# Interface mutations in a minibinder against a TRASH domain-containing protein

The target is a TRASH domain-containing protein from Thermoprotei.

Target sequence: MPRCSVCGKVFPEGQGIYVKVRNKEIFFHKKTCATKFLRELLPLLGQECMGAVESVLDSFSKAIEEKKREKRLPGT

Starting binder sequence: SSDDDDLPPEVQIKIVLEKIDTVDGIKKKIKDLGDVLPPEILDMLKRLKDILIDDIDNFKKNNPEKAKKIAALQ

Predicted structure:
């Protein structure tokens, strides 16, 4: 008998919701458990991608500023 | 029926409002990130969204007085 991935309750096969994501199996015994899972998941989607974009932009910004310093005329 | 039918009417309505808010959140994520989300995550979101929509619709059909209150609270 499967165990709910959110609340840990054991329930009969075929009564809940089953989802497979790659090699992860997720079981929800009630729709409210699926709702709780989704409310925790949704804010996390996309955050890692924006962090990477900002890091890359920051790296190029630093390189641009270094090139500006190297090309500055002497005595200015 | 389920154990949820034994809850106070206010709690049942709150649970449905939470499901509605979650469905709206899924729709927004699919709109904003659907082109970049992994296909298996996108498929999970679409499936769980449809399950919740069906559950909300069934609740409204079976509880017309509570459905009126839900509409007033949205």
């Amino acid at each position: 008998m499967p165990r709910c991935s959110v609340c840990g309750k054991v329930f009969p096969e075929g009564q809940g919701i089953y989802v497979k994501v790659r090699n992860k199996e997720i079981f929800f015994h009630k729709k409210t458990c699926a709702t709780k899972f989704l409310r925790e998941l949704l804010p996390l989607l996309g955050q890692e991608c924006m962090g990477a974009v900002e890091s890359v932009l920051d790296s190029f910004s630093k390189a641009i500023e270094e090139k500006k310093r190297e090309k500055r005329l002497p005595g200015t | 029926s389920s154990d949820d039918d034994d809850l106070p009417p206010e709690v049942q309505i709150k649970i449905v409002l939470e499901k509605i808010d979650t469905v709206d959140g899924i729709k927004k994520k699919i709109k904003d990130l659907g082109d970049v989300l992994p296909p298996e995550i996108l498929d999970m979101l679409k499936r769980l969204k449809d399950i919740l929509i069906d559950d909300i619709d069934n609740f409204k059909k079976n509880n017309p007085e509570k459905a009126k209150k839900i509409a007033a609270l949205q």

All structures and binding changes here come from computational modelling of predicted interfaces, not from measurement.

## The helical face and its charged borders

The first step introduces L37F/D55H into the starting binder, which serves as the template until a better design replaces it. This variant is predicted to bind far less tightly. In the template, loop residue L37 rests on target L45, and D55 in helix 2 forms a salt bridge with target K31. Histidine gives up the negative charge and phenylalanine adds bulk, but the variant has no reliable modelled pose, and neither mutation can be singled out.

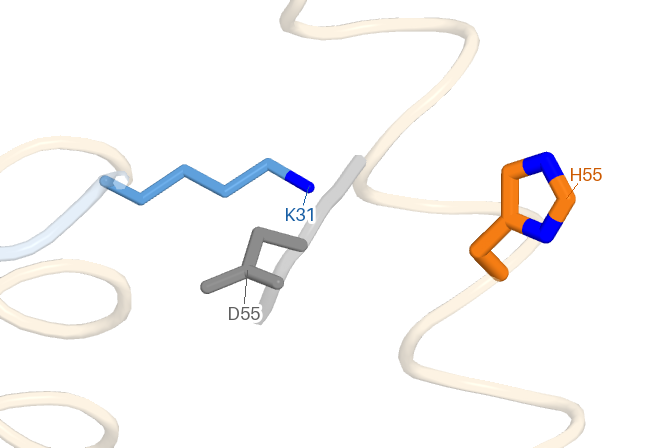
D55H beside target K31, overlaid on the template pose, with the old side chain gray, the new one orange and the target blue. In every panel, a dashed line is a polar contact in that particular model; the discussion ignores those that don't recur across predictions.

For T22E/P38T, the prediction is much looser binding. Binder T22, in helix 1, lies against target T35, L38 and R39 and hydrogen-bonds to the arginine, whereas binder P38, in the loop, only grazes target R22. The variant cannot be placed with confidence. Glutamate may suit this partly hydrophobic site poorly despite the nearby positive charge, and losing proline may loosen the loop.

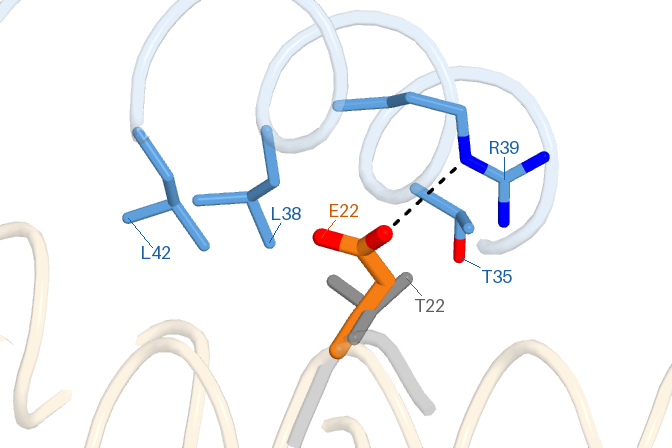
T22E among target T35, L38, R39 and L42.

Against the template, D21E/I51K is predicted to make a far poorer binder. D21 in binder helix 1 pairs with target R39, and I51 in helix 2 contacts target I17 and K31. No dependable pose emerges. D21E preserves the charge, while I51K would put a positive charge beside a target lysine, so repulsion is a plausible but unproven cause.

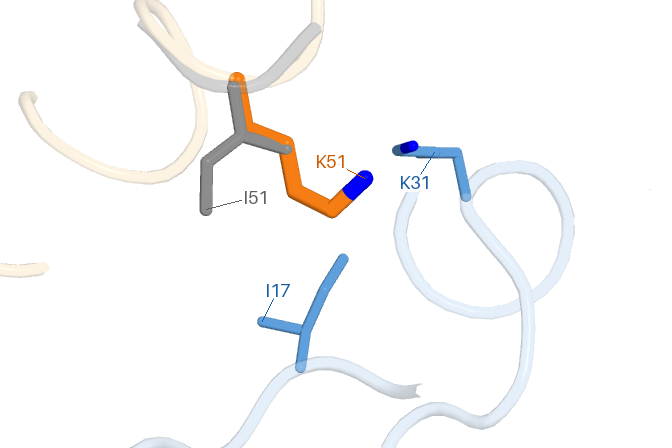
I51K overlaid on the template pose near target I17 and K31.

In the I26V/L37I variant, the modelled interaction is greatly weakened. Binder I26, in helix 1, covers target L38 and L42, and binder L37 meets target L45 further along the same target helix. Both mutations are conservative, yet the binding mode becomes uncertain. This row of leucines may require a particular reach and shape as well as hydrophobicity.

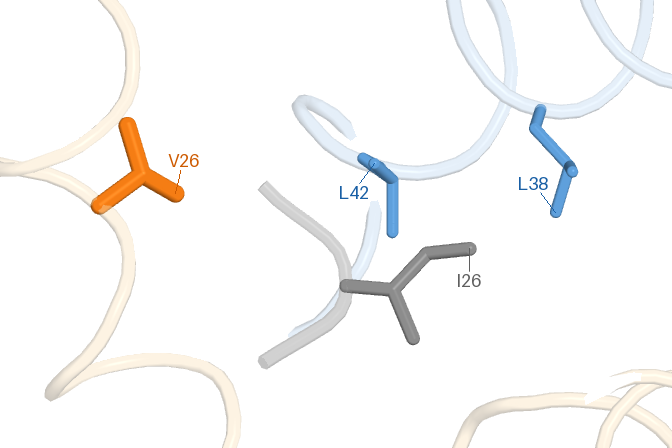
I26V overlaid on the template pose against target L38 and L42.

With L33M/D55P, the association is expected to be far weaker than in the template. Binder L33, in helix 1, originally leans on target L45, and the variant's contacts cannot be assigned reliably. Proline removes the charge facing target K31 and, lacking a backbone amide hydrogen, may distort helix 2. The methionine could also contribute.

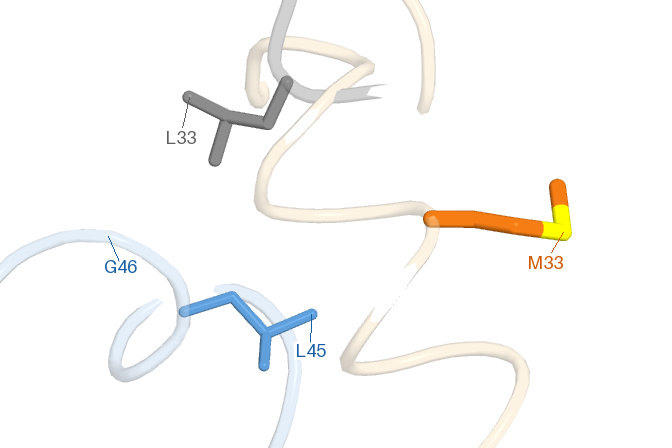
L33M overlaid on the template pose beside target L45 and G46.

## The amino-terminal contacts and the two helices

The predicted effect of D3E/E18M is to improve binding. Binder D3, in the amino-terminal loop, scarcely reaches target K30, whereas the longer glutamate lies against it and hydrogen-bonds to the backbone of target K31. In helix 1, methionine turns the marginal contact of E18 with target T35 and R39 into proper packing, and binder K19 also settles against target T35. A flexible, nonpolar side chain plausibly suits the threonine methyl group and the arginine's aliphatic stem. The separate contributions are unknown, and both mutations pass into the new template.

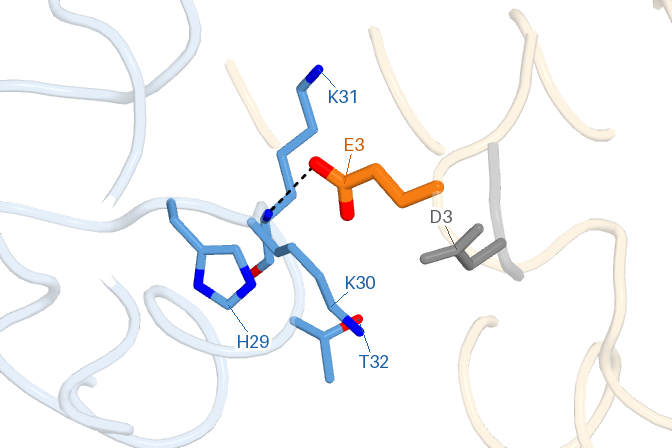
D3E with target H29, K30, K31 and T32, the earlier binder overlaid on the variant's pose.

The I15L/R47Y variant is expected to bind about as tightly as this template. Binder position 15, in helix 1, only brushes target T32 with either residue. In helix 2, tyrosine exchanges the hydrogen bond from R47 to the target Y18 backbone for packing against target V19, which binder L48 now also touches. These changes may offset one another, and neither mutation is retained.

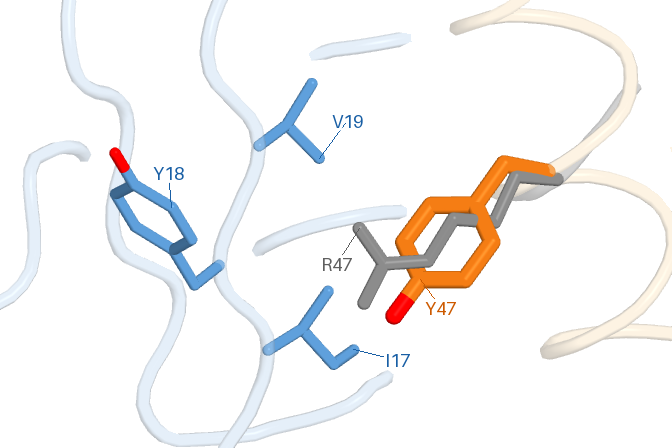
R47Y alongside target I17, Y18 and V19.

For L33D/L52S, computed binding is much looser. In the template, binder L33 contacts target L45, and L52 in helix 2 lies along target K31. Both give way to short polar residues, and no trustworthy pose results. Lost nonpolar surface could be responsible, as could the lower helix propensity of aspartate and serine.

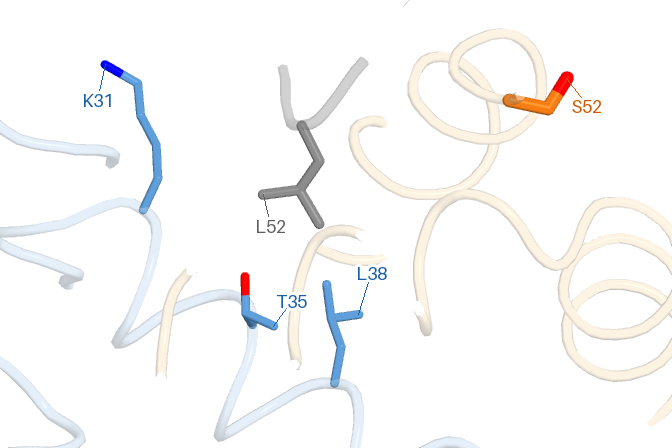
L52S overlaid on the template pose near target K31, T35 and L38.

M18F/L45Q is predicted to leave the design a far poorer binder. Binder M18 covers target T35 and R39, while binder L45, in helix 2, meets the target's own L45. The variant's placement is unresolved. A rigid ring may fit less readily than methionine, and glutamine would bring a polar amide into a contact between leucines.

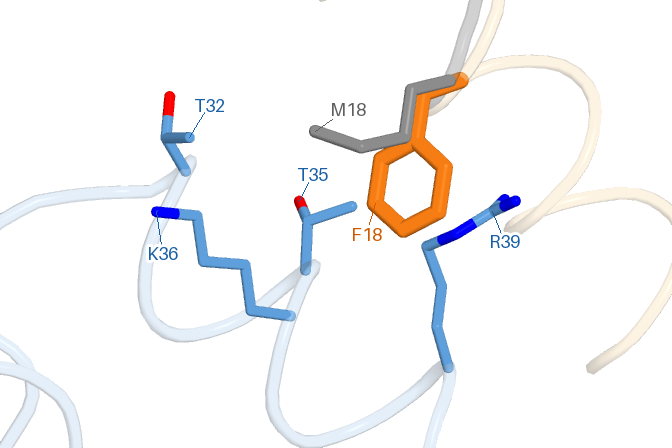
M18F overlaid on the template pose with target T32, T35, K36 and R39.

In the K19E/R47F variant, the computed interaction is severely weakened. Binder K19, in helix 1, rests on target K31 and T35, and binder R47 bonds to the target Y18 backbone. The variant yields no credible pose. Since tyrosine is tolerated at position 47, suspicion falls on the charge reversal at 19, although the contacts do not explain why it would hurt.

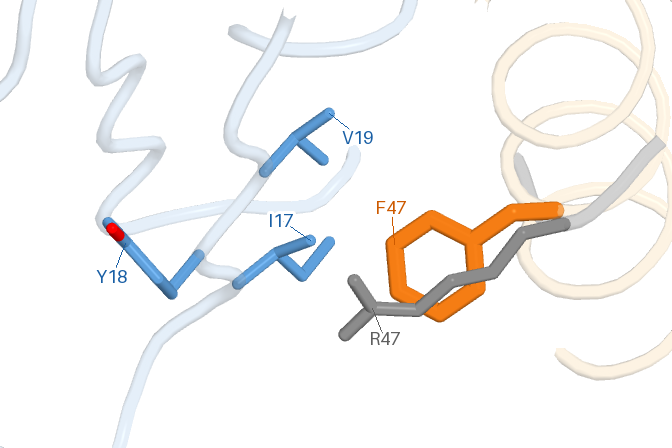
R47F overlaid on the template pose beside target I17, Y18 and V19.

## The connecting loop and the start of helix 2

With E40W/L48V, both in helix 2, the predicted association is weaker than in the template. Tryptophan lies against target V21 and R22 but cannot reproduce the salt bridge from E40 to that arginine. Valine at 48 keeps target L38 but no longer reaches target F28. Elsewhere, binder I41 gains target L45, while binder T22 and M44 lose target L38 and F37, respectively. The added packing apparently does not cover these losses.

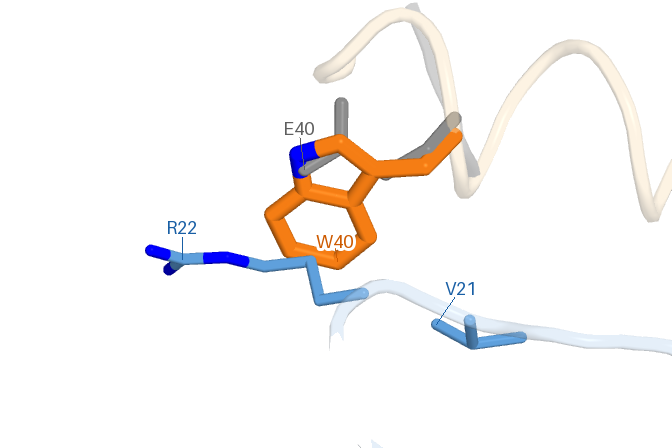
E40W beside target V21 and R22.

The modelled effect of M18S/P38L is to reduce binding sharply. In the template, binder M18 spans target T35 and R39, and binder P38 sits against target C49. Serine is probably too short to replace the methionine, and leucine may alter the loop's shape, but there is no firm pose in which to check either idea.

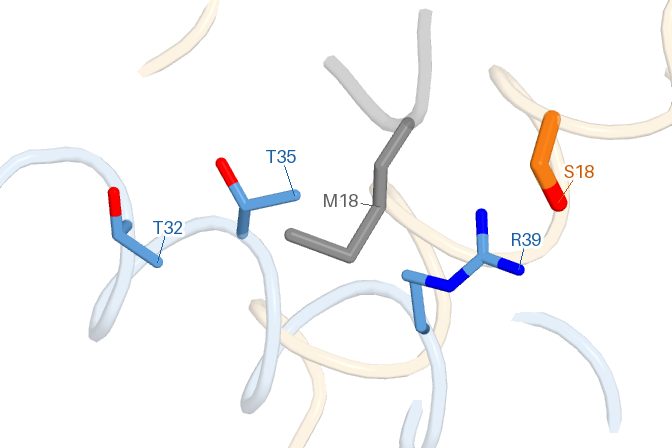
M18S overlaid on the template pose with target T32, T35 and R39.

The P38I/I41L variant is predicted to bind far less tightly than the template. It replaces the same proline together with binder I41, a helix 2 residue that skims target V21, L45, M50 and V53. Its own contacts remain uncertain. Every pair that removes P38 fares badly, suggesting that proline's restricted backbone helps position the helices.

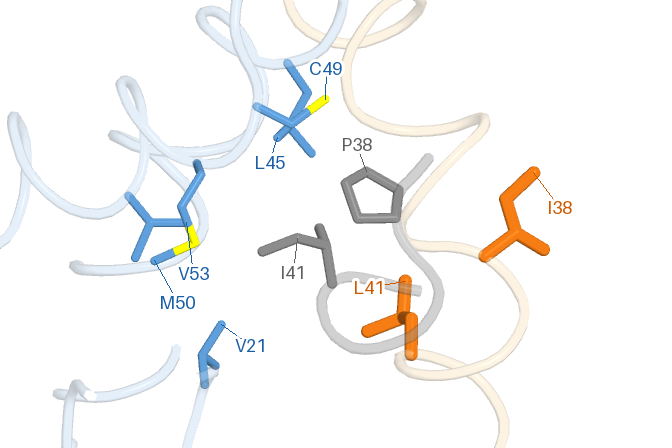
P38I/I41L overlaid on the template pose among target V21, L45, C49, M50 and V53.

## The polar rim and the leucine patch

For E3Y/T22L, the prediction is much looser binding. Tyrosine makes no stable contact where binder E3 engages target K30 and K31. Leucine at 22 still meets target T35, L38 and R39, and binder L33, I41 and L52 gain packing. However, the salt bridges from binder D4 to target K30 and from binder D21 to target R39 disappear, as does the contact of binder K19 with target K31. Extra nonpolar contact seems a poor exchange for these interactions.

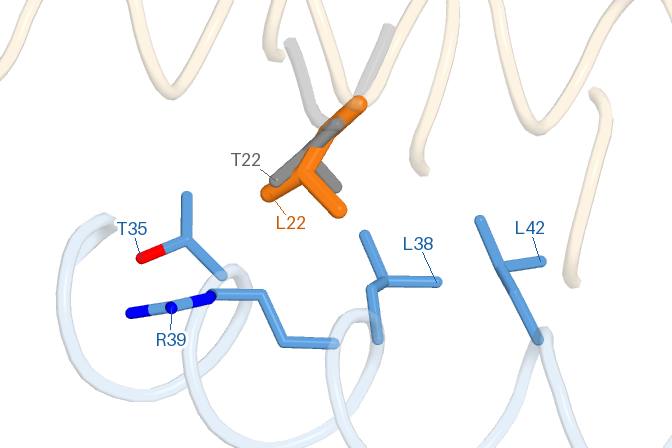
T22L among target T35, L38, R39 and L42.

Against the template, K29E/R47G is expected to give a far poorer binder. K29 in binder helix 1 lies on target L42 and hydrogen-bonds to the backbone of target L42 and L45, as binder R47 does to that of target Y18. Neither replacement offers a side-chain donor, and glycine may also destabilize helix 2. Either effect could explain the absence of a well-defined pose.

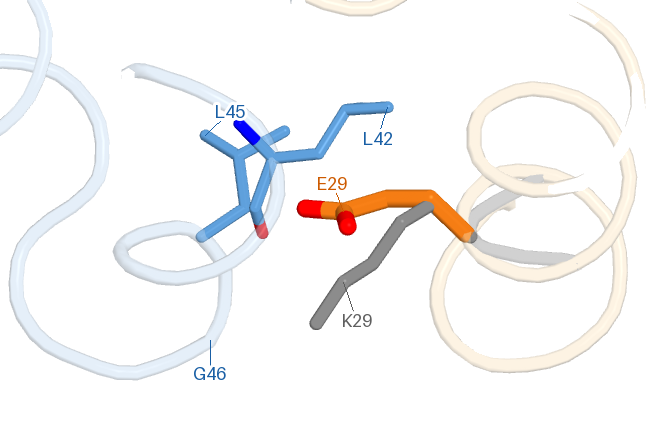
K29E overlaid on the template pose near target L42, L45 and G46.

In the E40I/L45I variant, the predicted interaction is greatly weakened. Isoleucine at 40 touches target V21 and R22 but forfeits the salt bridge. At binder position 45, packing against target L45 dwindles to glancing contact with it and target L41, and binder E3 also loses its packing on target K30. Both the missing charge and the altered branching may matter.

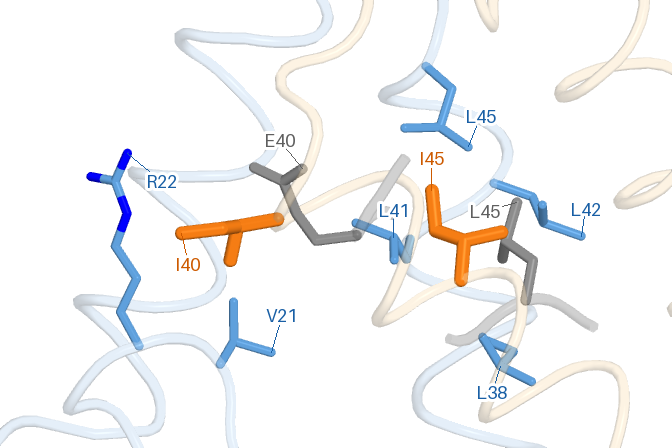
E40I/L45I with target V21, R22, L38, L41, L42 and L45.

With L33E/E40D, the modelled association is stronger than in the template. Aspartate at 40 retains the packing and salt bridge with target R22. Glutamate at 33 leaves target L45 and only grazes target G46, while binder I41 gains contact with that leucine and binder K29 loses its hydrogen bond to the leucine's backbone. The contacts do not clearly explain the gain, though a shorter acid may form its salt bridge at less cost in flexibility. Both mutations enter the template.

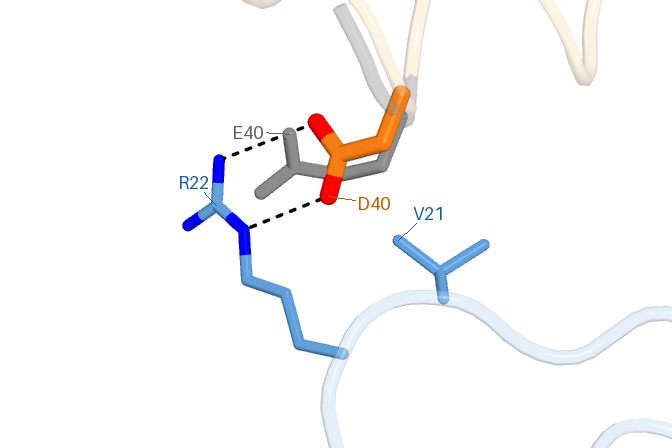
E40D beside target V21 and R22.

The computed effect of T22E/L45F is to reduce binding greatly. Glutamate at 22 holds no steady contact, abandoning the threonine's site on target T35, L38 and R39, and phenylalanine meets target L38 instead of target L45. The pose shifts: binder D55 gains a salt bridge to target K31, but binder E3 and D4 lose their interactions with target K30, and binder M18 leaves target T35. A poor fit at either mutated site could drive this displacement.

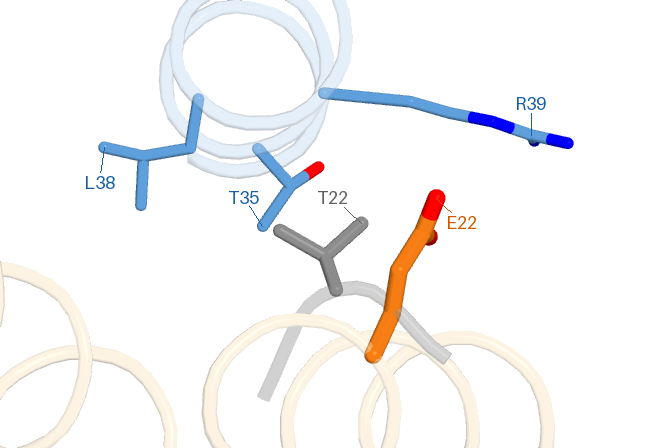
T22E with target T35, L38 and R39.

## The interface as a whole

The best design carries D3E/E18M/L33E/E40D. Its interface is modelled with confidence, and it is predicted to bind far better than the starting binder.

Final binder sequence: SSEDDDLPPEVQIKIVLMKIDTVDGIKKKIKDEGDVLPPDILDMLKRLKDILIDDIDNFKKNNPEKAKKIAALQ

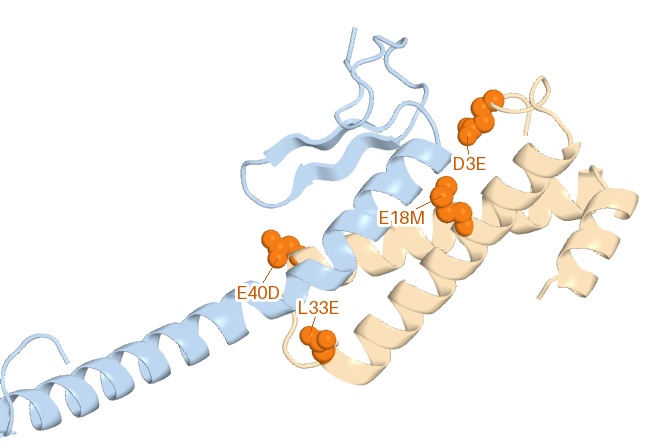
The final complex, with the target pale blue, the binder pale orange and side chains that differ from the start as orange spheres.

The predictions favor a nonpolar center of closely fitting side chains. Binder I26, L37, I41 and L45 cover the target's helical leucines, while binder M44, L48 and I51 reach its strands. On helix 1, they favor a flexible methionine at 18 and a small threonine at 22 against target T35 and R39.

Around this center, the favored design places acids at binder positions 3 and 4 near target K30, at 21 opposite target R39, and at 40 opposite target R22. It keeps binder K19, L52 and D55 along target K31, a hydrogen-bond donor at 29 and proline at 38. Position 33 can accept glutamate, and position 47 tyrosine, in the combinations tried.

The predictions disfavor removing the acid at 40, enlarging T22, replacing P38, and shortening, reshaping or adding polarity to the central hydrophobic residues. Because every step pairs two mutations, these preferences at individual positions remain inferences.